Antibody mutants against a Streptomyces cyclase

The target, a cyclase from Streptomyces: MYVLRVEHSVPEYEAWKRAFDGDPLGRGAVGVRAYRVMRPVGDPGRVLIDLDFDDREPAERMLIRLRELWSRLPAATPPPDGELTEVMETGRY

The starting antibody Fv, with its heavy and light chains each numbered sequentially: VH: QVQLVQSGAEVKKPGSSVKVSCKASGYTFTDYLMHWVRQAPGQGLEWMGEIDPETGNTDYNQRFKGRVTITADESTSTAYMELSSLRSEDTAVYYCARDLLPLLRILAIWGQGTLVTVSS VL: DIVMTQTPLSLSVTPGQPASISCRSSQSLLFLGYFNLLHWYLQKPGQSPQLLIYEASKRFSGVPDRFSGSGSGTDFTLKISRVEAEDVGVYYCMQSFSRPATFGQGTKLEIK

Predicted starting complex, target first:
Amino acid sequence: MYVLRVEHSVPEYEAWKRAFDGDPLGRGAVGVRAYRVMRPVGDPGRVLIDLDFDDREPAERMLIRLRELWSRLPAATPPPDGELTEVMETGRY
Amino acid sequence: QVQLVQSGAEVKKPGSSVKVSCKASGYTFTDYLMHWVRQAPGQGLEWMGEIDPETGNTDYNQRFKGRVTITADESTSTAYMELSSLRSEDTAVYYCARDLLPLLRILAIWGQGTLVTVSS
Amino acid sequence: DIVMTQTPLSLSVTPGQPASISCRSSQSLLFLGYFNLLHWYLQKPGQSPQLLIYEASKRFSGVPDRFSGSGSGTDFTLKISRVEAEDVGVYYCMQSFSRPATFGQGTKLEIK
Repeated sequence: MYVLRVEHSVPEYEAWKRAFDGDPLGRGAVGVRAYRVMRPVGDPGRVLIDLDFDDREPAERMLIRLRELWSRLPAATPPPDGELTEVMETGRY
Repeated sequence: QVQLVQSGAEVKKPGSSVKVSCKASGYTFTDYLMHWVRQAPGQGLEWMGEIDPETGNTDYNQRFKGRVTITADESTSTAYMELSSLRSEDTAVYYCARDLLPLLRILAIWGQGTLVTVSS
Repeated sequence: DIVMTQTPLSLSVTPGQPASISCRSSQSLLFLGYFNLLHWYLQKPGQSPQLLIYEASKRFSGVPDRFSGSGSGTDFTLKISRVEAEDVGVYYCMQSFSRPATFGQGTKLEIK
């Protein structure tokens, strides 16, 4: 399983969340199986998103395309960032 | 040079199914989502759904309640839309369309359309 | 679903005169604080829709510069600075912000 980890600087969370819920990127069709939206407990101006994929190639494609899209943002806008990770272990207590 | 060529017009009876094809050429078929849009006579445009030809993953407009199935055949660069349990209100021109840019669903390249007539 | 409302639904224009079409969405189409996911199409009589304007204001390749788009968030406008006979058809706005993608009702442009 692969997780694409995305970080946004989001000064207005509710506005960002409305955009995210609209799913402009078509997450299901491009291969995202599940997602998590998280906010750092001490930093409400940021959002962390995990996008889960079964396969590496769709996740790599999405990250490349996201970086191309993010490059079109104005220089004054804090850019999102992303990192593709592989889940090496999951455990429960 | 990018081209989407659809199958010909069809006349169908209520309760049957129709399958419309859309053959792509002039680009790498698996690099872009394919969309289906319909237009009833004298009416506006209605998005039906999309497919990623690389993965086969789909997303559908819930208005069709499981009656639509979109598929793709990578070996022939052809997308298909099947609509089942046809009713007279399904009489429409059906279009396939390809994105301008990945991820944003800007439908730039359209097929010529396929008229499906549902009558008894 | 996001409702897209076009006004007017019908427009009759003398050749050489300007035309303006409004599109309003039931919610903001602003993505990442920058991209307005609103697009304009023209369907000429007997033809498939063709893309005119994408992301509210960007002209698609080959579209004459007499076509322009503006607006942000919920209110958008398509303008034709000088209407020509070839501009006859039905104009649609479309949002790609939320699934399902939805279109306005259309604006029929005629020459009088």

All structures and mutation effects here come from computational prediction, not measurement.

Problem: Light Phe97, in CDR-L3, rests against target Arg18 and Ala19. How does Phe97Leu compare with the start?

Solution: It ranks better and becomes the current lead. Leucine touches target Ala19 and Pro24, while light Leu37 loses its contact with that proline. A smaller hydrophobic side chain may fit more easily beside this helix.

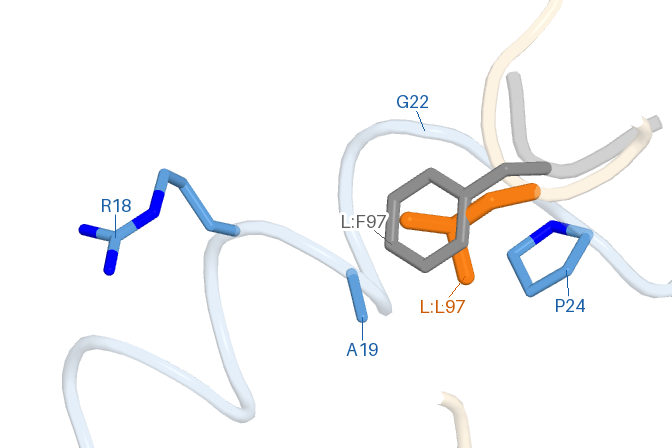
Light Phe97Leu, with the old side chain gray, the new one orange, and target Arg18, Ala19, Gly22 and Pro24 blue. The close-ups each come from a single predicted structure, whose polar contacts are dashed; a bond that most other predictions lack is treated as absent in the text.

Problem: Neighboring light Ser96 only grazes target Pro24. What does Ser96Leu do?

Solution: The ranking hardly moves, and the current lead stays. Leucine is just as marginal against the proline, so its extra nonpolar surface apparently goes unused.

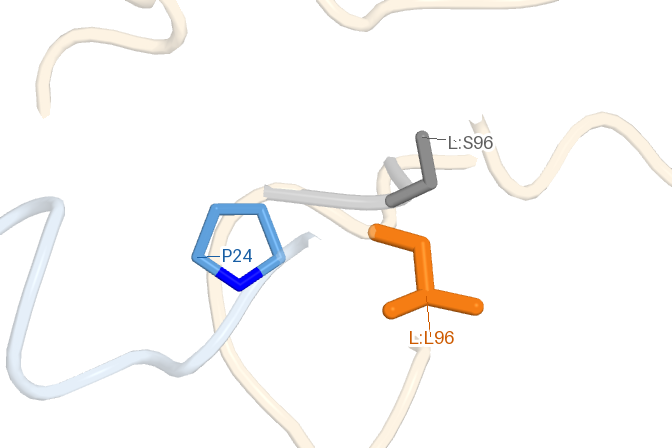
Light Ser96Leu with target Pro24.

Problem: Light Lys58, in CDR-L2, holds its positive charge near target Arg72. How does Lys58Asn fare?

Solution: It ranks about the same and is not kept. Asparagine makes no lasting target contact, and heavy Leu104 loses touch with target Leu69. Any relief from repulsion may be small or offset by that loss.

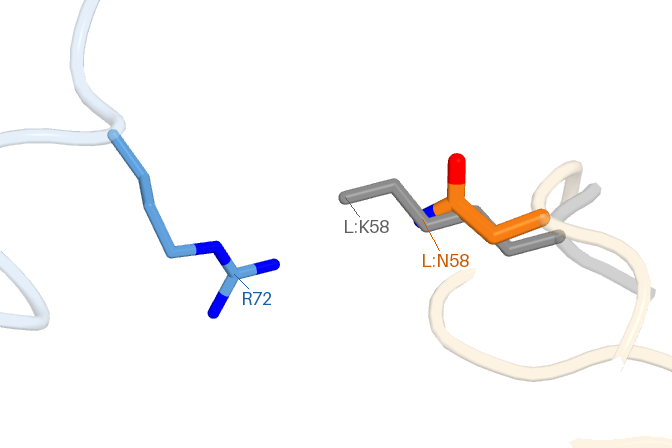
Light Lys58Asn with target Arg72.

Problem: Heavy Asn57, in CDR-H2, touches target Ala29 and hydrogen-bonds to target Arg33. What follows from Asn57Tyr?

Solution: Predicted binding is essentially unchanged, so asparagine stays. The ring lies against target Ala29, Gly31 and Arg33 without the hydrogen bond, perhaps an even trade.

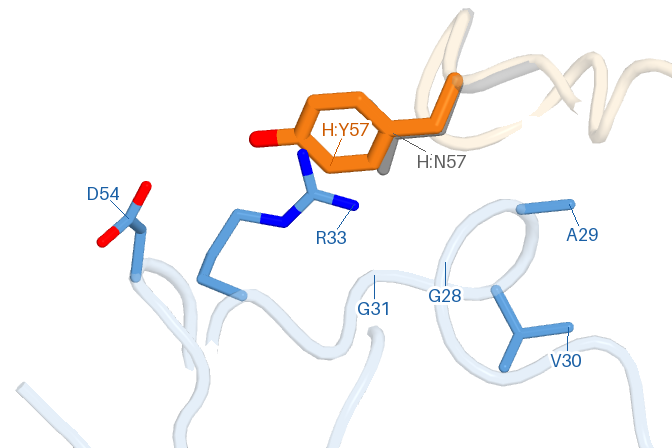
Heavy Asn57Tyr with target Ala29, Gly31 and Arg33.

Problem: Heavy Glu54, in the same loop, leans on target Arg61 and forms a salt bridge with it. What happens with the shorter acid of Glu54Asp?

Solution: This mutant ranks level with the current lead and is set aside. The salt bridge survives and heavy Thr55 gains a hydrogen bond to the backbone of target Ala29, but the aspartate sits near the like-charged target Glu57. These effects may cancel.

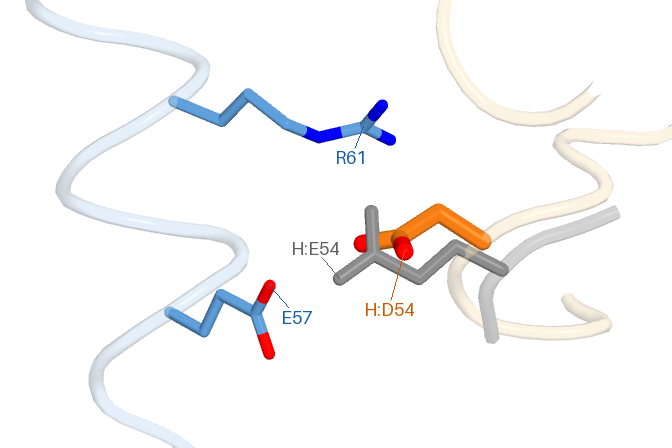
Heavy Glu54Asp with target Glu57 and Arg61.

Problem: Heavy Asn57 contacts target Ala29 and Arg33, while heavy Pro102, in CDR-H3, rests on target Arg65. How does Asn57Glu + Pro102Glu rank?

Solution: The calculation disfavors the pair, and neither is kept. Heavy Glu57 forms a salt bridge with target Arg33, but heavy Glu102 finds no stable partner. Heavy Asp31 loses its backbone hydrogen bond to target Arg65, and heavy Leu103 leaves target Leu66. Removing the rigid proline may unsettle the loop, though neither mutation is tested alone.

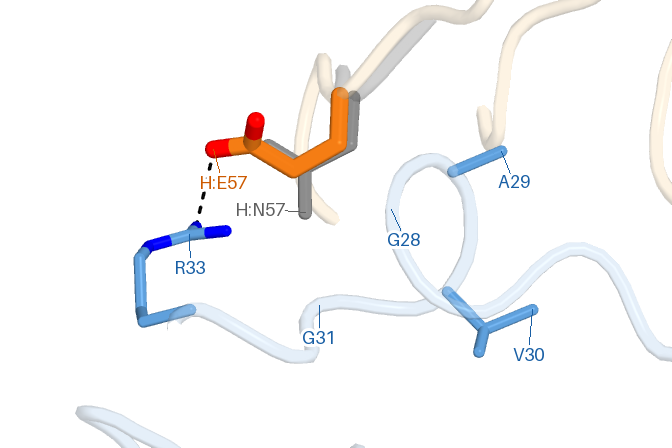
Heavy Asn57Glu with target Ala29, Gly31 and Arg33.

Problem: Heavy Arg105, in CDR-H3, hydrogen-bonds to the backbone of target Asp23 and touches target Pro24. What is the effect of Arg105Gln?

Solution: It is predicted to improve binding and joins the current lead. Glutamine has no persistent target contact. However, light Arg99 trades its salt bridge with target Asp23 for a hydrogen bond to the backbone of target Pro24, and heavy Thr55 bonds to the backbone of target Ala29. Two arginines may have been crowding one target loop.

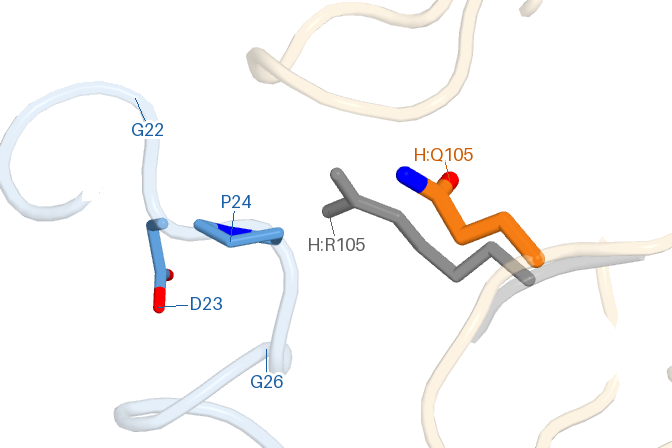
Heavy Arg105Gln with target Gly22, Asp23, Pro24 and Gly26.

Problem: Light Leu97 now sits against target Ala19. How does the similarly sized but polar Leu97Asn compare?

Solution: It ranks worse, so leucine remains. Asparagine only skims target Ala19 and Gly22 through Pro24. An amide is probably a poor partner for the alanine's methyl group.

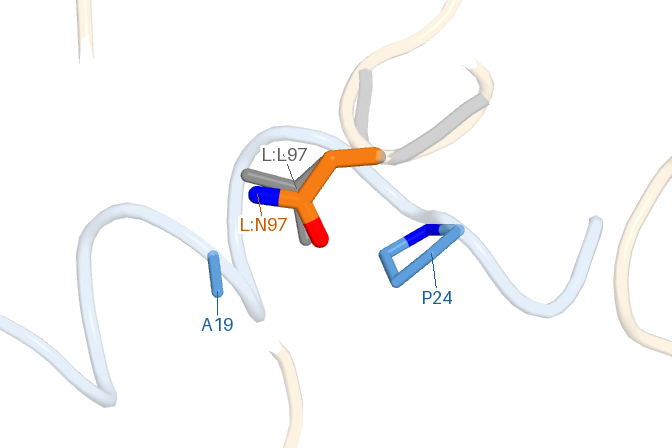
Light Leu97Asn with target Ala19 and Pro24.

Problem: Light Phe35, in CDR-L1, lies across target Leu69, Arg72 and Leu73. What does Phe35Leu do?

Solution: The mutant ranks far worse and is dropped. Leucine scarcely reaches target Leu69 and Arg72, and heavy Leu103 loses target Leu66. Light Tyr34 gains contact with target Arg72 and a hydrogen bond to the backbone of target Leu69, without making up the difference. The broad ring seems necessary to cover this helix end.

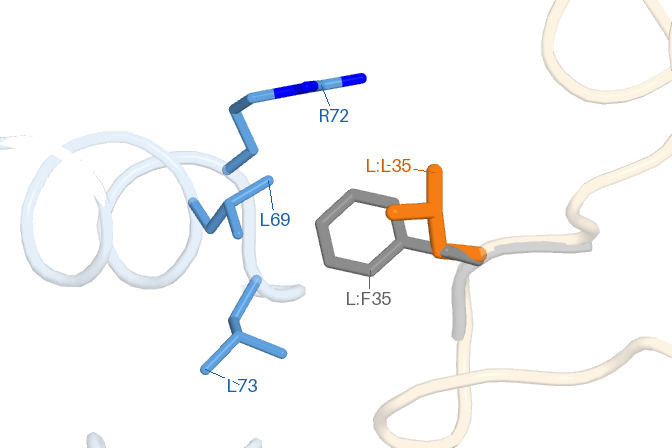
Light Phe35Leu with target Leu69, Arg72 and Leu73.

Problem: Light Leu97 touches target Ala19. With heavy Gln105 now present, how does the reversion Leu97Phe fare?

Solution: It is disfavored by the calculation, and the current lead stands. Phenylalanine again meets target Arg18 and Ala19, suggesting that fit matters more here than reach.

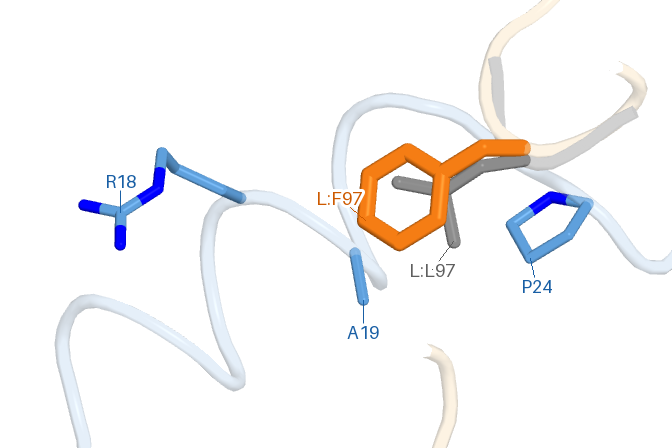
Light Leu97Phe with target Arg18, Ala19 and Pro24.

Problem: Heavy Asp52, in CDR-H2, lightly brushes target Ala29, Val30 and Arg61. What comes of Asp52Val?

Solution: It is predicted to impair binding and is discarded. Valine settles against target Ala29 and heavy Asn57 bonds to that residue's backbone, but heavy Glu50 and Thr55 lose their contacts with it. Heavy Leu103 also parts from target Leu66. The branched side chain may displace its neighbors while removing a useful charge near target Arg61.

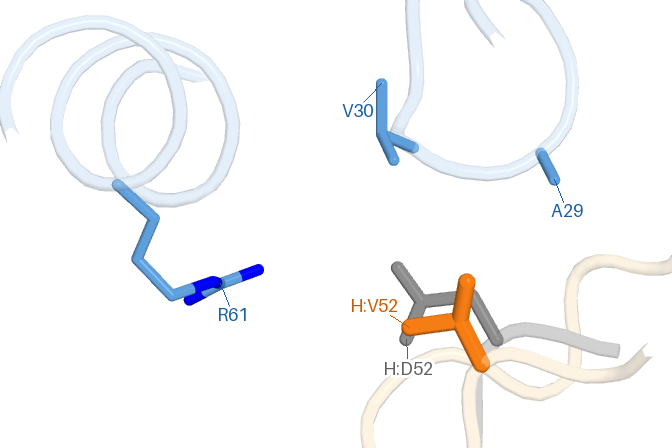
Heavy Asp52Val with target Ala29, Val30 and Arg61.

Problem: Light Leu32, in CDR-L1, contacts target Leu69. How does Leu32Tyr rank?

Solution: It comes out about even and is not carried forward. Tyrosine touches target His8, Leu69 and Trp70 and hydrogen-bonds to the tryptophan. The contacts do not explain the lack of gain.

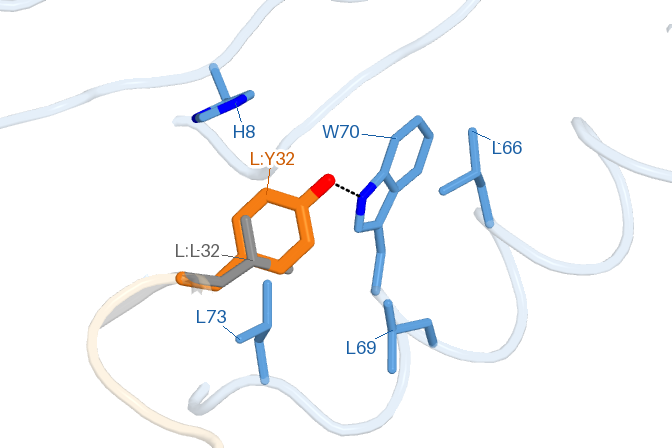
Light Leu32Tyr with target His8, Leu69 and Trp70.

Problem: Heavy Leu103, in CDR-H3, nestles among target Leu25, Arg65 and Leu66. Light Arg99, in CDR-L3, hydrogen-bonds to the target backbone from Gly22 to Pro24 and touches target Gly26. What does heavy Leu103Gln + light Arg99His do?

Solution: The calculation strongly disfavors it, leaving the current lead in place. Glutamine shifts from target Leu25 and Leu66 to target Glu68 and Leu69, hydrogen-bonding to the glutamate. Histidine keeps bonds to target Gly22 and Asp23 but loses Pro24 and Gly26, and heavy Glu50 leaves target Ala29. Lost hydrophobic packing, a shorter reach along the loop, or both could be responsible.

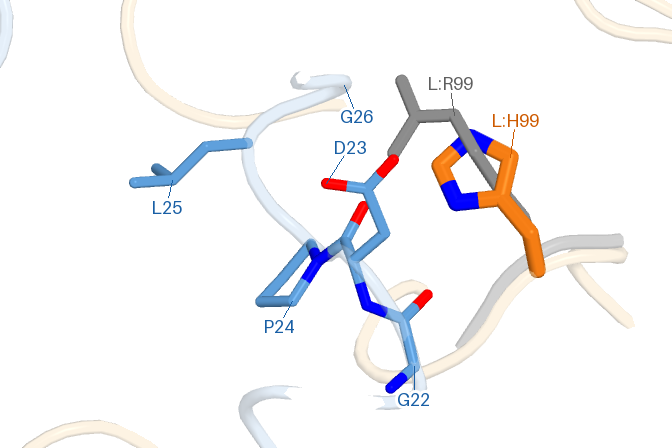
Light Arg99His with the target stretch from Gly22 to Gly26.

Problem: Heavy Asn57 rests on target Ala29, while heavy Gln105 has no regular target partner. How does Asn57Gly + Gln105Ile compare?

Solution: The pair ranks better and becomes the current lead. Glycine hardly meets target Ala29, and isoleucine makes no lasting target contact. Heavy Thr55 gains target Val30, while heavy Glu50 loses target Ala29 and heavy Leu104 loses target Leu69. The contacts offer little explanation; loop shape may matter, and neither mutation can be credited alone.

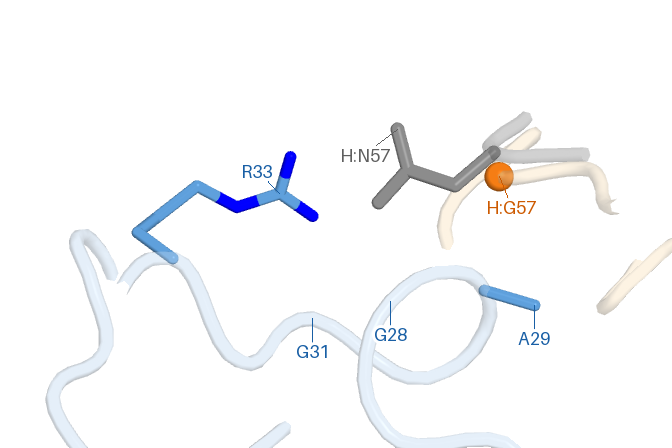
Heavy Asn57Gly with target Gly28, Ala29, Gly31 and Arg33.

Problem: Light Leu97 still lies against target Ala19. What is the effect of Leu97Tyr?

Solution: It ranks worse and is not adopted. Tyrosine keeps the alanine contact, but light Leu32 loses target Leu69. As with phenylalanine, the ring may be too bulky for the site.

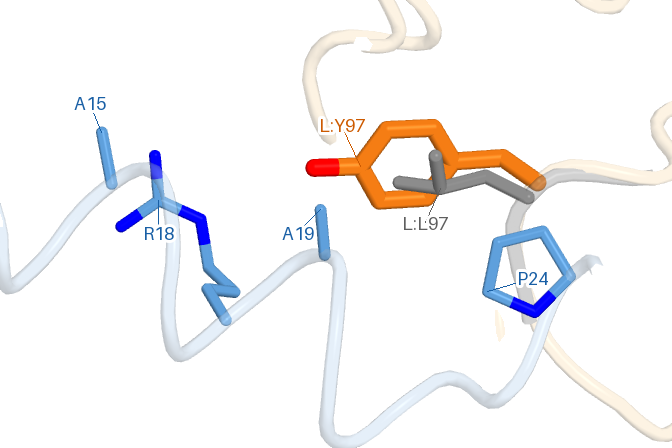
Light Leu97Tyr with target Ala15, Arg18, Ala19 and Pro24.

The best design overall carries heavy Asn57Gly + heavy Arg105Ile + light Phe97Leu. It ranks far better than the start, and its interface is predicted with confidence.

Its sequence: VH: QVQLVQSGAEVKKPGSSVKVSCKASGYTFTDYLMHWVRQAPGQGLEWMGEIDPETGGTDYNQRFKGRVTITADESTSTAYMELSSLRSEDTAVYYCARDLLPLLIILAIWGQGTLVTVSS VL: DIVMTQTPLSLSVTPGQPASISCRSSQSLLFLGYFNLLHWYLQKPGQSPQLLIYEASKRFSGVPDRFSGSGSGTDFTLKISRVEAEDVGVYYCMQSLSRPATFGQGTKLEIK

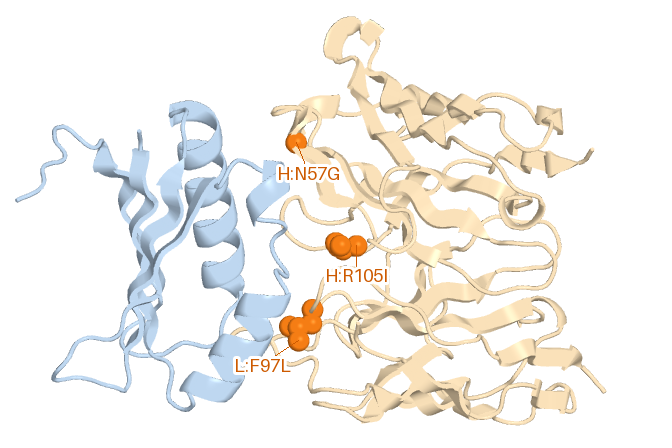
The whole final complex, with the target pale blue, the binder pale orange, and side chains that differ from the start as orange spheres.

What does this target want from a binder? The predictions favor hydrophobic cover over target Leu25, Leu66, Leu69 and Leu73. The clearest need is the aromatic ring of light Phe35, accompanied in the model by light Phe31, Leu32 and Tyr34 and heavy Leu103. Beside target Ala19, they favor leucine at light 97 over an aromatic ring or a polar amide.

Around that patch, the modelled interface has light Arg99 hydrogen-bonding along the target backbone from Gly22 to Pro24, heavy Thr55 bonding to the backbone of target Ala29, and acids facing arginines: heavy Asp52 with target Arg61, and light Glu55 with target Arg72. An uncharged residue is favored over arginine at heavy 105, with isoleucine supported only alongside heavy Gly57.

The predictions argue against shrinking light Phe35 or putting valine at heavy 52. On the evidence of paired mutations only, they also caution against polar replacements for heavy Pro102 and Leu103 and against histidine at light 99. Extra contacts alone, such as tyrosine makes at heavy 57 or light 32, bring no predicted gain.